# Side-chain swaps in a minibinder against HypC

The target is the hydrogenase maturation factor HypC from Pseudomonadota.

Target sequence: MCLAIPARVVSVDSDEMAIVALEGIRKPVSTALLEEVAVGDYVLVHVGYALHKLSEEEAERTLQLMAEAGVLAEELEEMAGEPVVGTDA

Starting binder sequence: SRLARKVRIIVDLLIHIFRMNPDYPRQADVVERIYRESGSVEEIFRRLFSFLNRLLERIRGKVSIFYYGFLVTFRNIVELLLREARAQ

Backbone model:
């Protein structure tokens, strides 16, 4: 099952790139789909893209549901191994 | 344009999602056809929105809550991008 995972924005590198963090994992993601991104925002990440913003409550609930369903560890591993999107010409 | 790049991203992600679910393999072909056959960014998003709404109605209660919610996320993103395209 391919799921998106919530993560918190820890830096905004440009109008299309940010660094997100979850559980000690930091990953560059494309913000090309979003209009405004700020440090401290929570975003739903899939395949190196931030899909949309989440409230802190929504992010926590999503992570809790993923943990209860037994899929969180797999999704964290996939996040840690995802390639950086948008680096090729 | 930025919207054209957003279209490409959404199309690629949807194709990826549908190819990962063996129960709905033809849905990736529909997305690909929408992208190939439409004449504008607005038309692509409009057809994707219509397609996702009909698909979600058809699969309600027949797939996992995580898969269903994931597709709802994409439907909502497509709706926002369609509104952006119409404002251009």
């Amino acid at each position: 099952m391919c799921l998106a995972i919530p993560a918190r924005v820890v830096s905004v590198d440009s109008d299309e790139m940010a660094i997100v963090a979850l559980e000690g994992i930091r990953k560059p993601v494309s913000t090309a789909l979003l209009e405004e991104v700020a440090v401290g925002d929570y975003v739903l990440v899939h395949v190196g893209y931030a899909l949309h913003k989440l409230s802190e409550e929504e992010a926590e609930r999503t992570l809790q549901l993923m943990a209860e369903a037994g899929v969180l560890a797999e999704e964290l591993e996939e996040m840690a191994g995802e390639p950086v999107v948008g680096t090729d010409a | 344009s930025r919207l054209a790049r957003k279209v490409r991203i959404i199309v690629d992600l949807l194709i990826h999602i549908f190819r990962m679910n063996p129960d709905y393999p033809r849905q990736a072909d529909v997305v690909e056809r929408i992208y190939r056959e439409s004449g504008s960014v607005e038309e692509i998003f409009r057809r994707l929105f219509s397609f996702l709404n009909r698909l979600l109605e058809r699969i309600r209660g027949k797939v996992s809550i995580f898969y269903y919610g994931f597709l709802v996320t994409f439907r909502n993103i497509v709706e926002l991008l369609l509104r952006e395209a119409r404002a251009q």

Every structure and every shift in binding described here comes from computation, not from measurement.

## Step 1: R2N

In helix 1 of the binder, R2 forms a salt bridge with target E16. What happens when it becomes a shorter, neutral asparagine?

Prediction: Predicted affinity holds about level. N2 has no lasting contact with the target, which suggests that this salt bridge is dispensable. The starting design is retained.

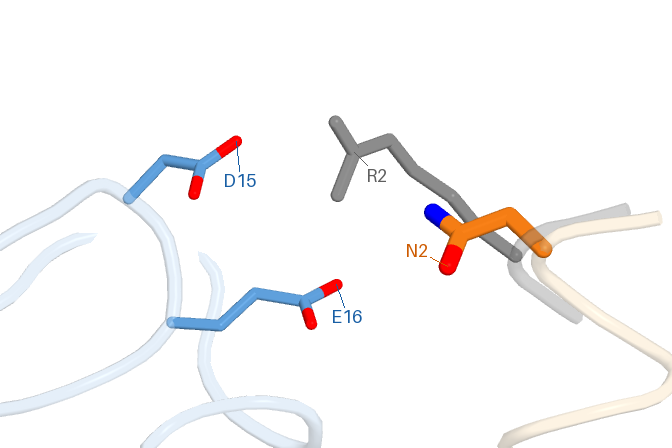
R2N near target D15 and E16, with the old side chain in gray, the new one in orange and target residues in blue. Throughout, dashed lines are the polar contacts of just the one model drawn; some don't hold up in repeat predictions, and the text doesn't count them.

## Step 2: Y67R

The binder's Y67, in helix 4, rests against target M1. How does arginine fare in place of the ring?

Prediction: The variant is about as likely to bind, by the model, and is set aside. R67 only grazes target M1 and L3, so the ring's packing probably adds little.

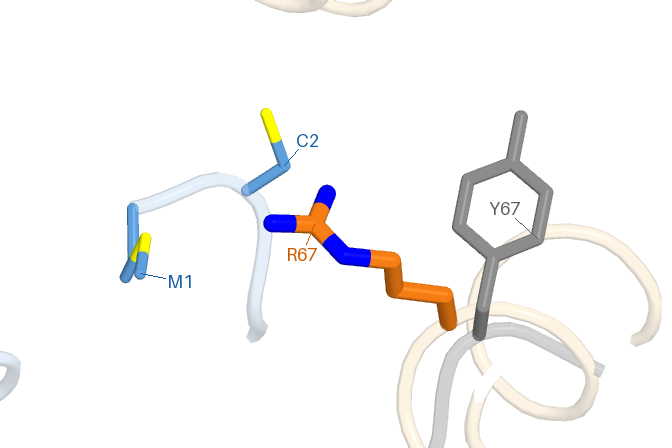
Y67R beside target M1 and C2.

## Step 3: K6R and L13A

In binder helix 1, K6 lies against target L33 and pairs with E35, while L13 touches target V47 and Y49. What follows from arginine at 6 and alanine at 13?

Prediction: This is a poorer predicted binder, with no reliable placement on the target, and it is dropped. Alanine may leave a hydrophobic patch uncovered, though this step alone cannot separate the swaps.

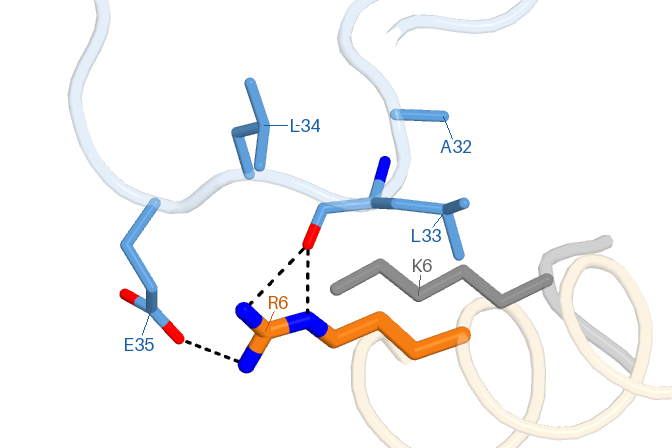
K6R with target A32, L33, L34 and E35.

## Step 4: K6R

Binder K6, next to target L33 and E35, again becomes arginine, with L13 intact. What does this swap do alone?

Prediction: Predicted affinity hardly moves, and the swap is not kept. R6 preserves both contacts and adds hydrogen bonds to the backbone of target A32 and L34, without evident benefit. That points to L13A as the cause of the loss in step 3.

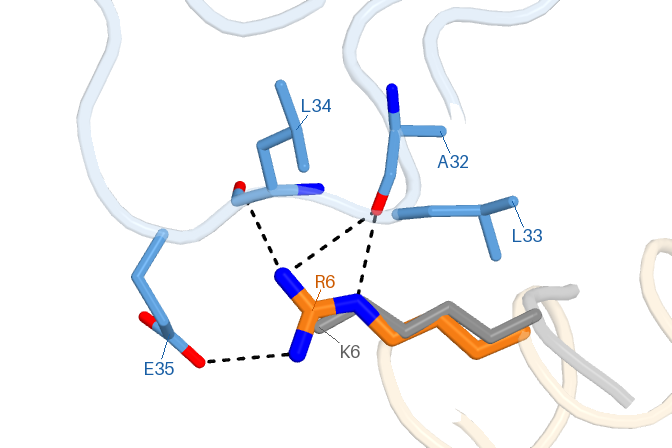
K6R alongside the target stretch from A32 to E35.

## Step 5: K6R and D29N

The same swap beside target L33 and E35 now comes with D29N in binder helix 2, where the aspartate has no steady target contact. Does removing its charge matter?

Prediction: The pair is predicted to neither stabilize nor destabilize the complex, and is left behind. R6 bonds as in step 4, and N29 stays off the interface.

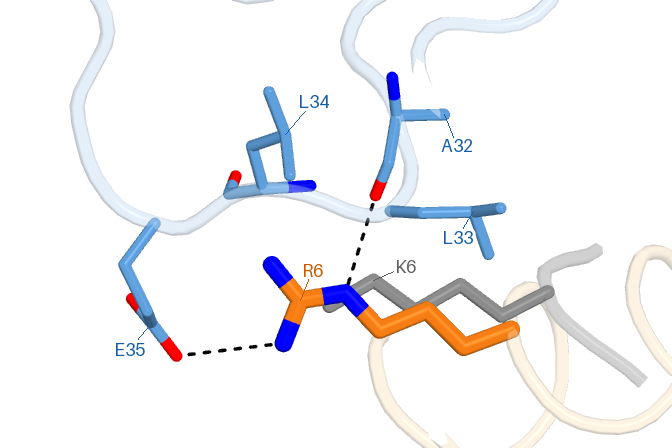
K6R facing target A32, L33, L34 and E35.

## Step 6: D29R and L55F

Neither D29 in binder helix 2 nor L55 in helix 3 has a regular partner on the target. What comes of reversing the charge of one and making the other aromatic?

Prediction: The result is a comparable predicted binder, presumably because R29 and F55 do not engage the target either. Neither is carried forward.

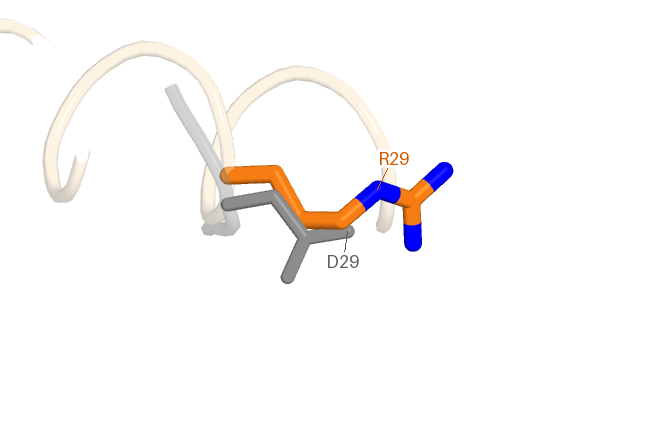
D29R, with no target residue close enough to draw.

## Step 7: S64A and F66Y

Binder S64 sits in a loop without a steady target contact, while F66 in helix 4 meets the target's helical L65 and A69. What if the first loses a hydroxyl and the second gains one?

Prediction: By the model, binding is about as likely as before. A64 remains free of the target, and Y66 leans on target L3 instead, perhaps trading one hydrophobic contact for another. The starting design stands.

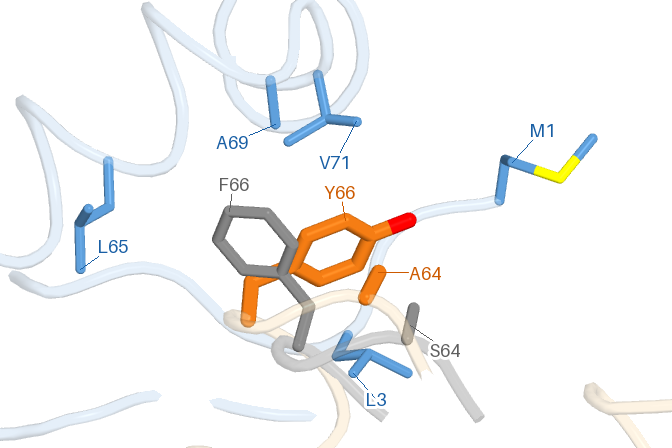
F66Y and S64A with target M1, L3, L65, A69 and V71.

## Step 8: R2Q and K6F

Binder R2 pairs with target E16, and binder K6 pairs with target E35 while touching L33. How do glutamine and phenylalanine serve at these helix 1 positions?

Prediction: Predicted affinity falls, and the pair is discarded. The model settles on no trustworthy arrangement of the complex. Since R2N is tolerated, suspicion rests on K6F or on losing both positive charges near acidic target residues.

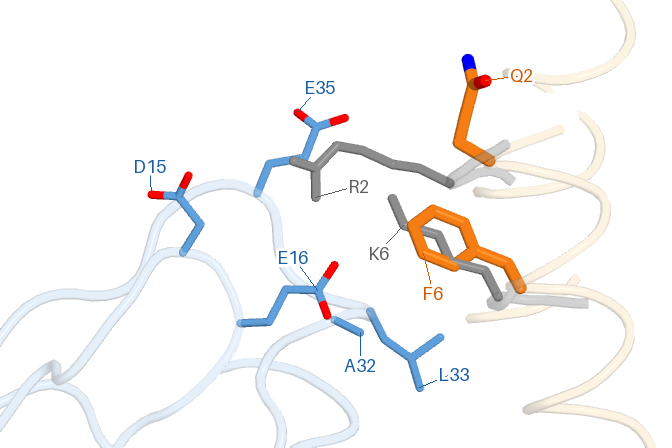
K6F and R2Q with target D15, E16, A32, L33 and E35.

## Step 9: I10V and L80R

I10 in binder helix 1 presses on target L33, while L80 in helix 4 has no steady target contact. What do valine at 10 and arginine at 80 bring?

Prediction: The variant is a better predicted binder and becomes the best design so far. R80 hydrogen-bonds to the backbone of target L33 and lies along E35, forming a salt bridge, while V10 just brushes L33. Binder T73 now meets target L51, and binder K6 loses its bridge to E35. Arginine's reach and charge plausibly explain the gain, but neither swap is tested alone.

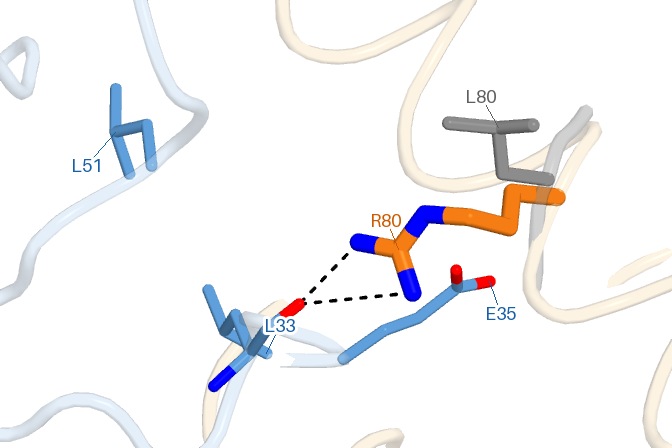
L80R near target L33, E35 and L51.

## Step 10: K6S and R80W

Binder K6 now touches target L33, and R80 engages the target's L33 backbone and E35. What happens with a small serine at 6 and a bulky tryptophan at 80?

Prediction: Binding becomes far less likely, by the model, which cannot place the binder with confidence. Tryptophan cannot form arginine's salt bridge, though shortening K6 may also contribute. Both swaps are rejected.

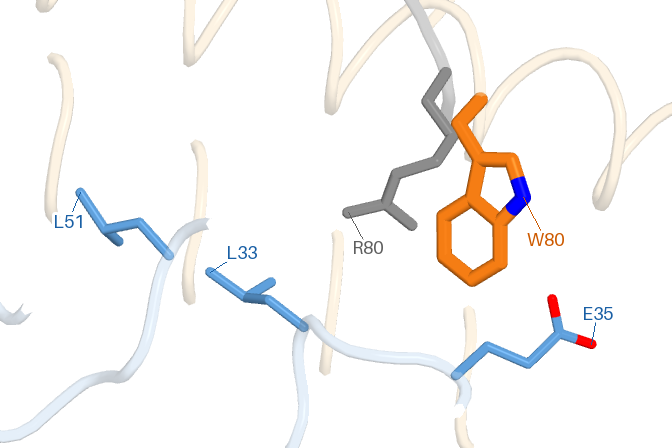
R80W near target L33, E35 and L51.

## Step 11: F66I

In the best design so far, F66 nestles among target L3, L65, M66 and A69. How does isoleucine compare?

Prediction: Predicted affinity is essentially unchanged, and F66 stays. I66 reaches only target L3, so a smaller hydrophobic contact seems sufficient here.

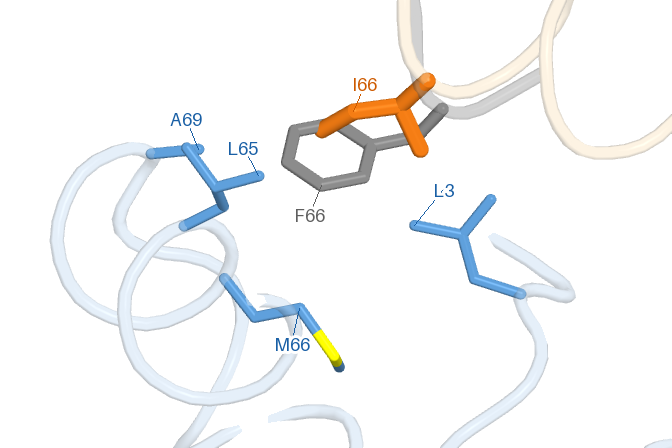
F66I among target L3, L65, M66 and A69.

## Step 12: H16Q

H16, in binder helix 1, lightly touches target H46 and V47. What does glutamine change?

Prediction: It gives a similar predicted binder and is not adopted. Q16 merely skims target V47, consistent with a peripheral position.

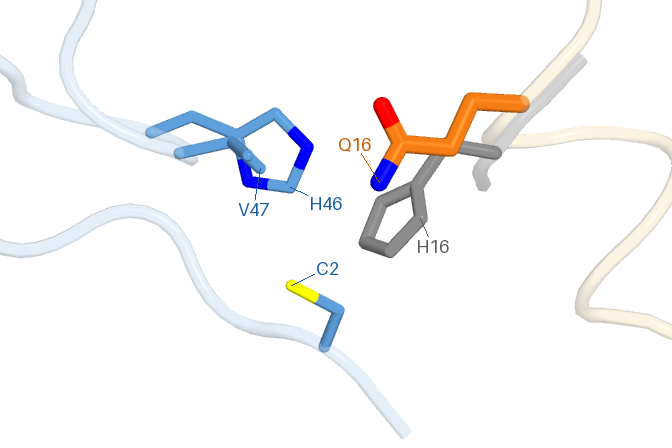
H16Q beside target C2, H46 and V47.

## Step 13: F70L

The ring of F70, in binder helix 4, contacts target A4, H46 and L51. What is the effect of a smaller leucine?

Prediction: Predicted affinity rises sharply, making this the best design so far. L70 keeps only the contact with target H46, so the contacts alone do not explain the gain. The rigid ring may crowd a spot where leucine fits comfortably.

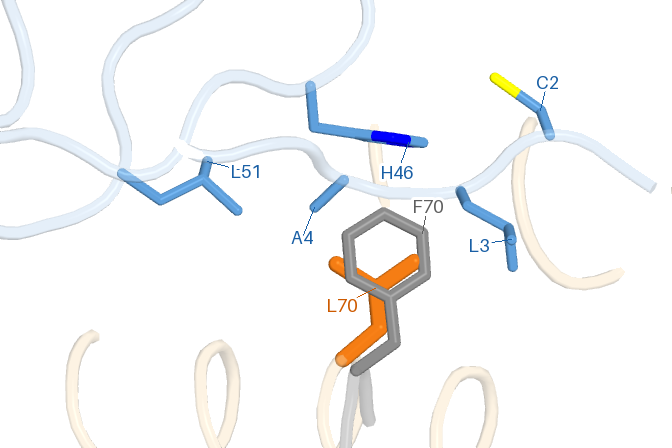
F70L with target C2, L3, A4, H46 and L51.

## Step 14: I77R and E84K

In binder helix 4, I77 rests on target L51, and E84 sits near the like charge of target E35. What if both become positively charged?

Prediction: The swaps are predicted to destabilize the complex greatly and are dropped. Both new residues form salt bridges with target E35, and R77 touches target L33 and hydrogen-bonds to the L33 and L51 backbone. However, binder R80 loses its backbone bond. The new polar contacts probably cannot repay that loss and the missing isoleucine packing.

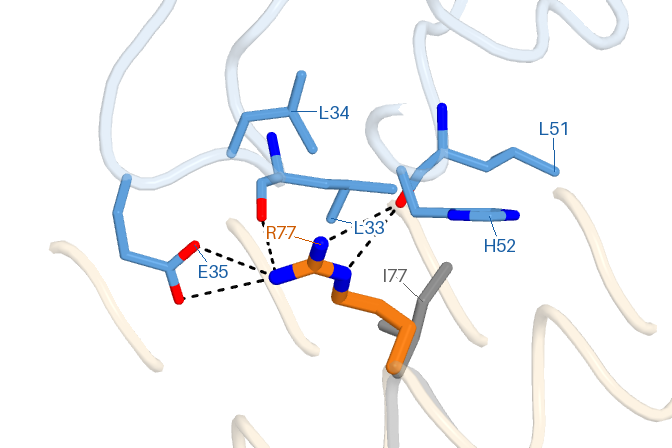
I77R with target L33, L34, E35, L51 and H52.

## Step 15: L13V

L13, in binder helix 1, currently sits against target Y49. How does the shorter, beta-branched valine do?

Prediction: It makes a poorer predicted binder, so leucine stays. V13 touches target V47 and Y49, and binder H16 now packs against V47, leaving no obvious cause in the contacts. Leucine's length may fit best, which would agree with step 3.

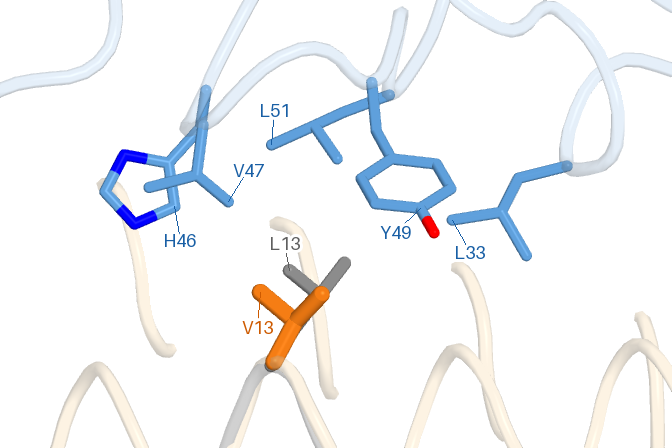
L13V with target L33, H46, V47, Y49 and L51.

## Step 16: I9M and I77E

I9 in binder helix 1 contacts target L33 and Y49, and I77 in helix 4 contacts target L51. What results from methionine at 9 and glutamate at 77?

Prediction: Predicted affinity falls steeply, no dependable bound structure emerges, and neither swap is kept. A charge against hydrophobic L51 is a likely cost, echoing step 14, but I9M may share the blame.

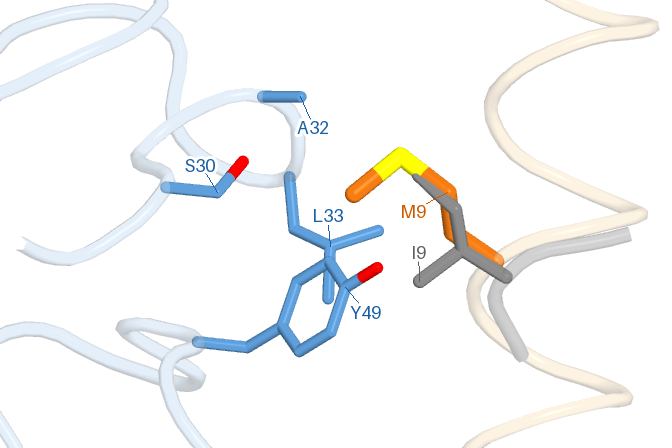
I9M near target S30, A32, L33 and Y49.

## Step 17: M20G and F45L

M20 in binder helix 1 touches target C2, while F45 in helix 3 has no lasting target contact. What happens when they shrink to glycine and leucine?

Prediction: The variant is more likely to bind, by the model, and takes over as the best design so far. Neither new residue holds on to the target, so contacts offer no explanation. Either swap might subtly adjust how the helices sit.

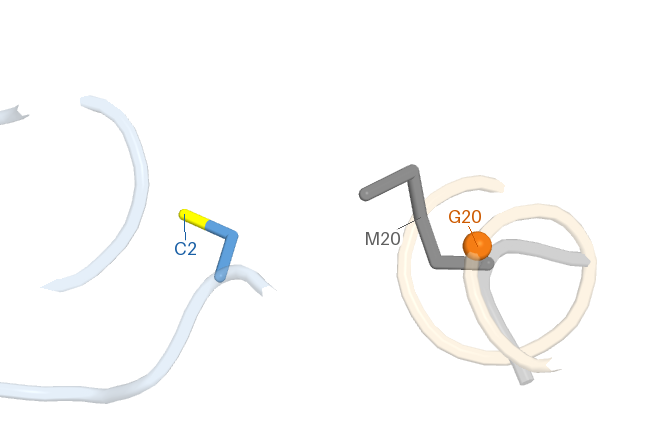
M20G beside target C2.

## Step 18: F66E

Binder F66, in helix 4, still lies among target L3, L65, M66 and A69. How does glutamate fare there?

Prediction: The swap is predicted to destabilize the complex and is not retained. E66 leaves those partners and touches target C2. Because tyrosine and isoleucine are tolerated, the trouble is probably a charge facing a nonpolar patch.

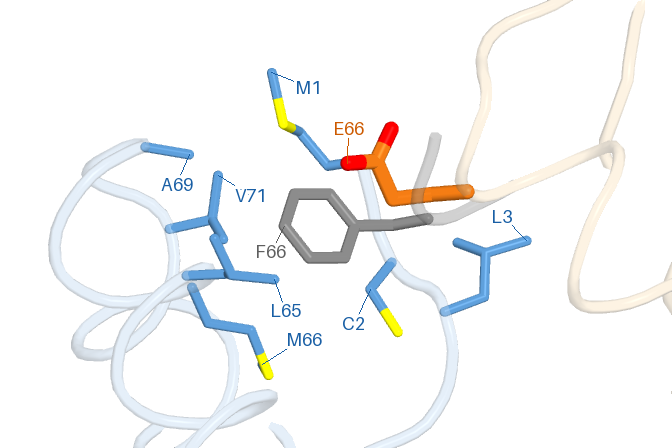
F66E with target M1, C2, L3, L65, M66, A69 and V71.

## Step 19: L70F

L70, in binder helix 4, rests on target H46. With G20 and L45 in place, what does restoring phenylalanine do?

Prediction: The result is a much poorer predicted binder, and leucine stays. F70 again touches target A4, H46 and L51, but binder F74 loses its contact with H46. This supports the idea that the ring interferes with neighboring packing.

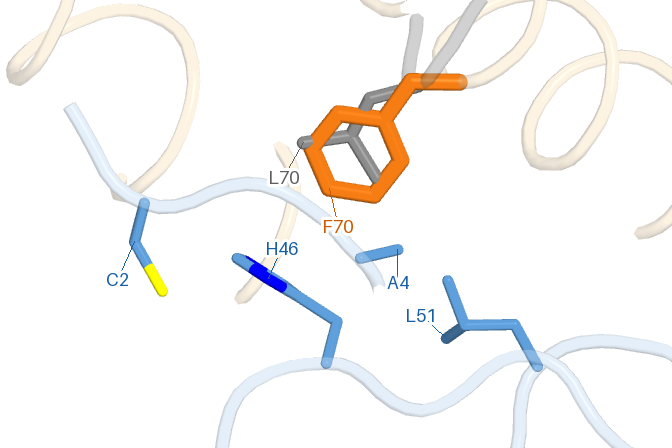
L70F with target C2, A4, H46 and L51.

## The final design

The overall best is the step 17 variant, which carries I10V, M20G, F45L, F70L and L80R. It is a far better predicted binder than the start, with a confidently modelled interface.

Final sequence: SRLARKVRIVVDLLIHIFRGNPDYPRQADVVERIYRESGSVEEILRRLFSFLNRLLERIRGKVSIFYYGLLVTFRNIVERLLREARAQ

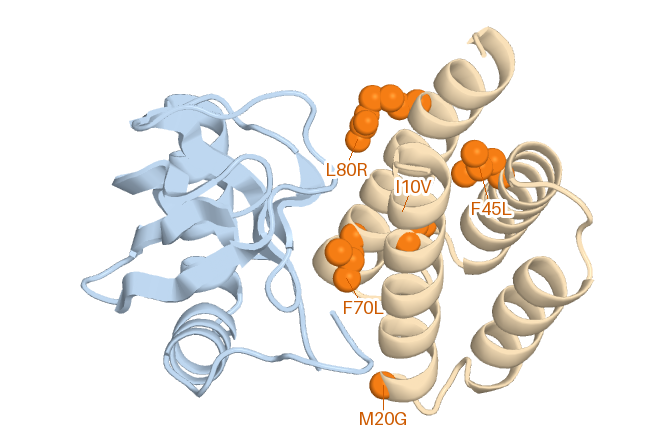
The final complex, with the target in pale blue, the binder in pale orange and side chains that differ from the start as orange spheres.

## What HypC wants from a binder

The predictions favor a largely hydrophobic face built from binder helices 1 and 4. In helix 1, I9 covers target L33 and Y49, L13 meets Y49, and I17 meets H46. In helix 4, L70, T73, F74 and I77 cover the target strand residues H46 and L51. Leucine over phenylalanine at binder position 70 is the clearest preference, while position 66 accepts phenylalanine, tyrosine or isoleucine.

Beside this face, the favored designs keep lysine or arginine at 6 and place arginine at 80, where it hydrogen-bonds to the backbone of target L33. Binder positions 2, 16, 29 and 67 appear more forgiving.

The predictions argue against shortening binder L13 or putting glutamate at 66. With less certainty, since the swaps come in pairs, they also disfavor a charge at 77 and the loss of the basic side chains at 6 and 80. Extra salt bridges appear to be a poor trade for well-fitted hydrophobic packing.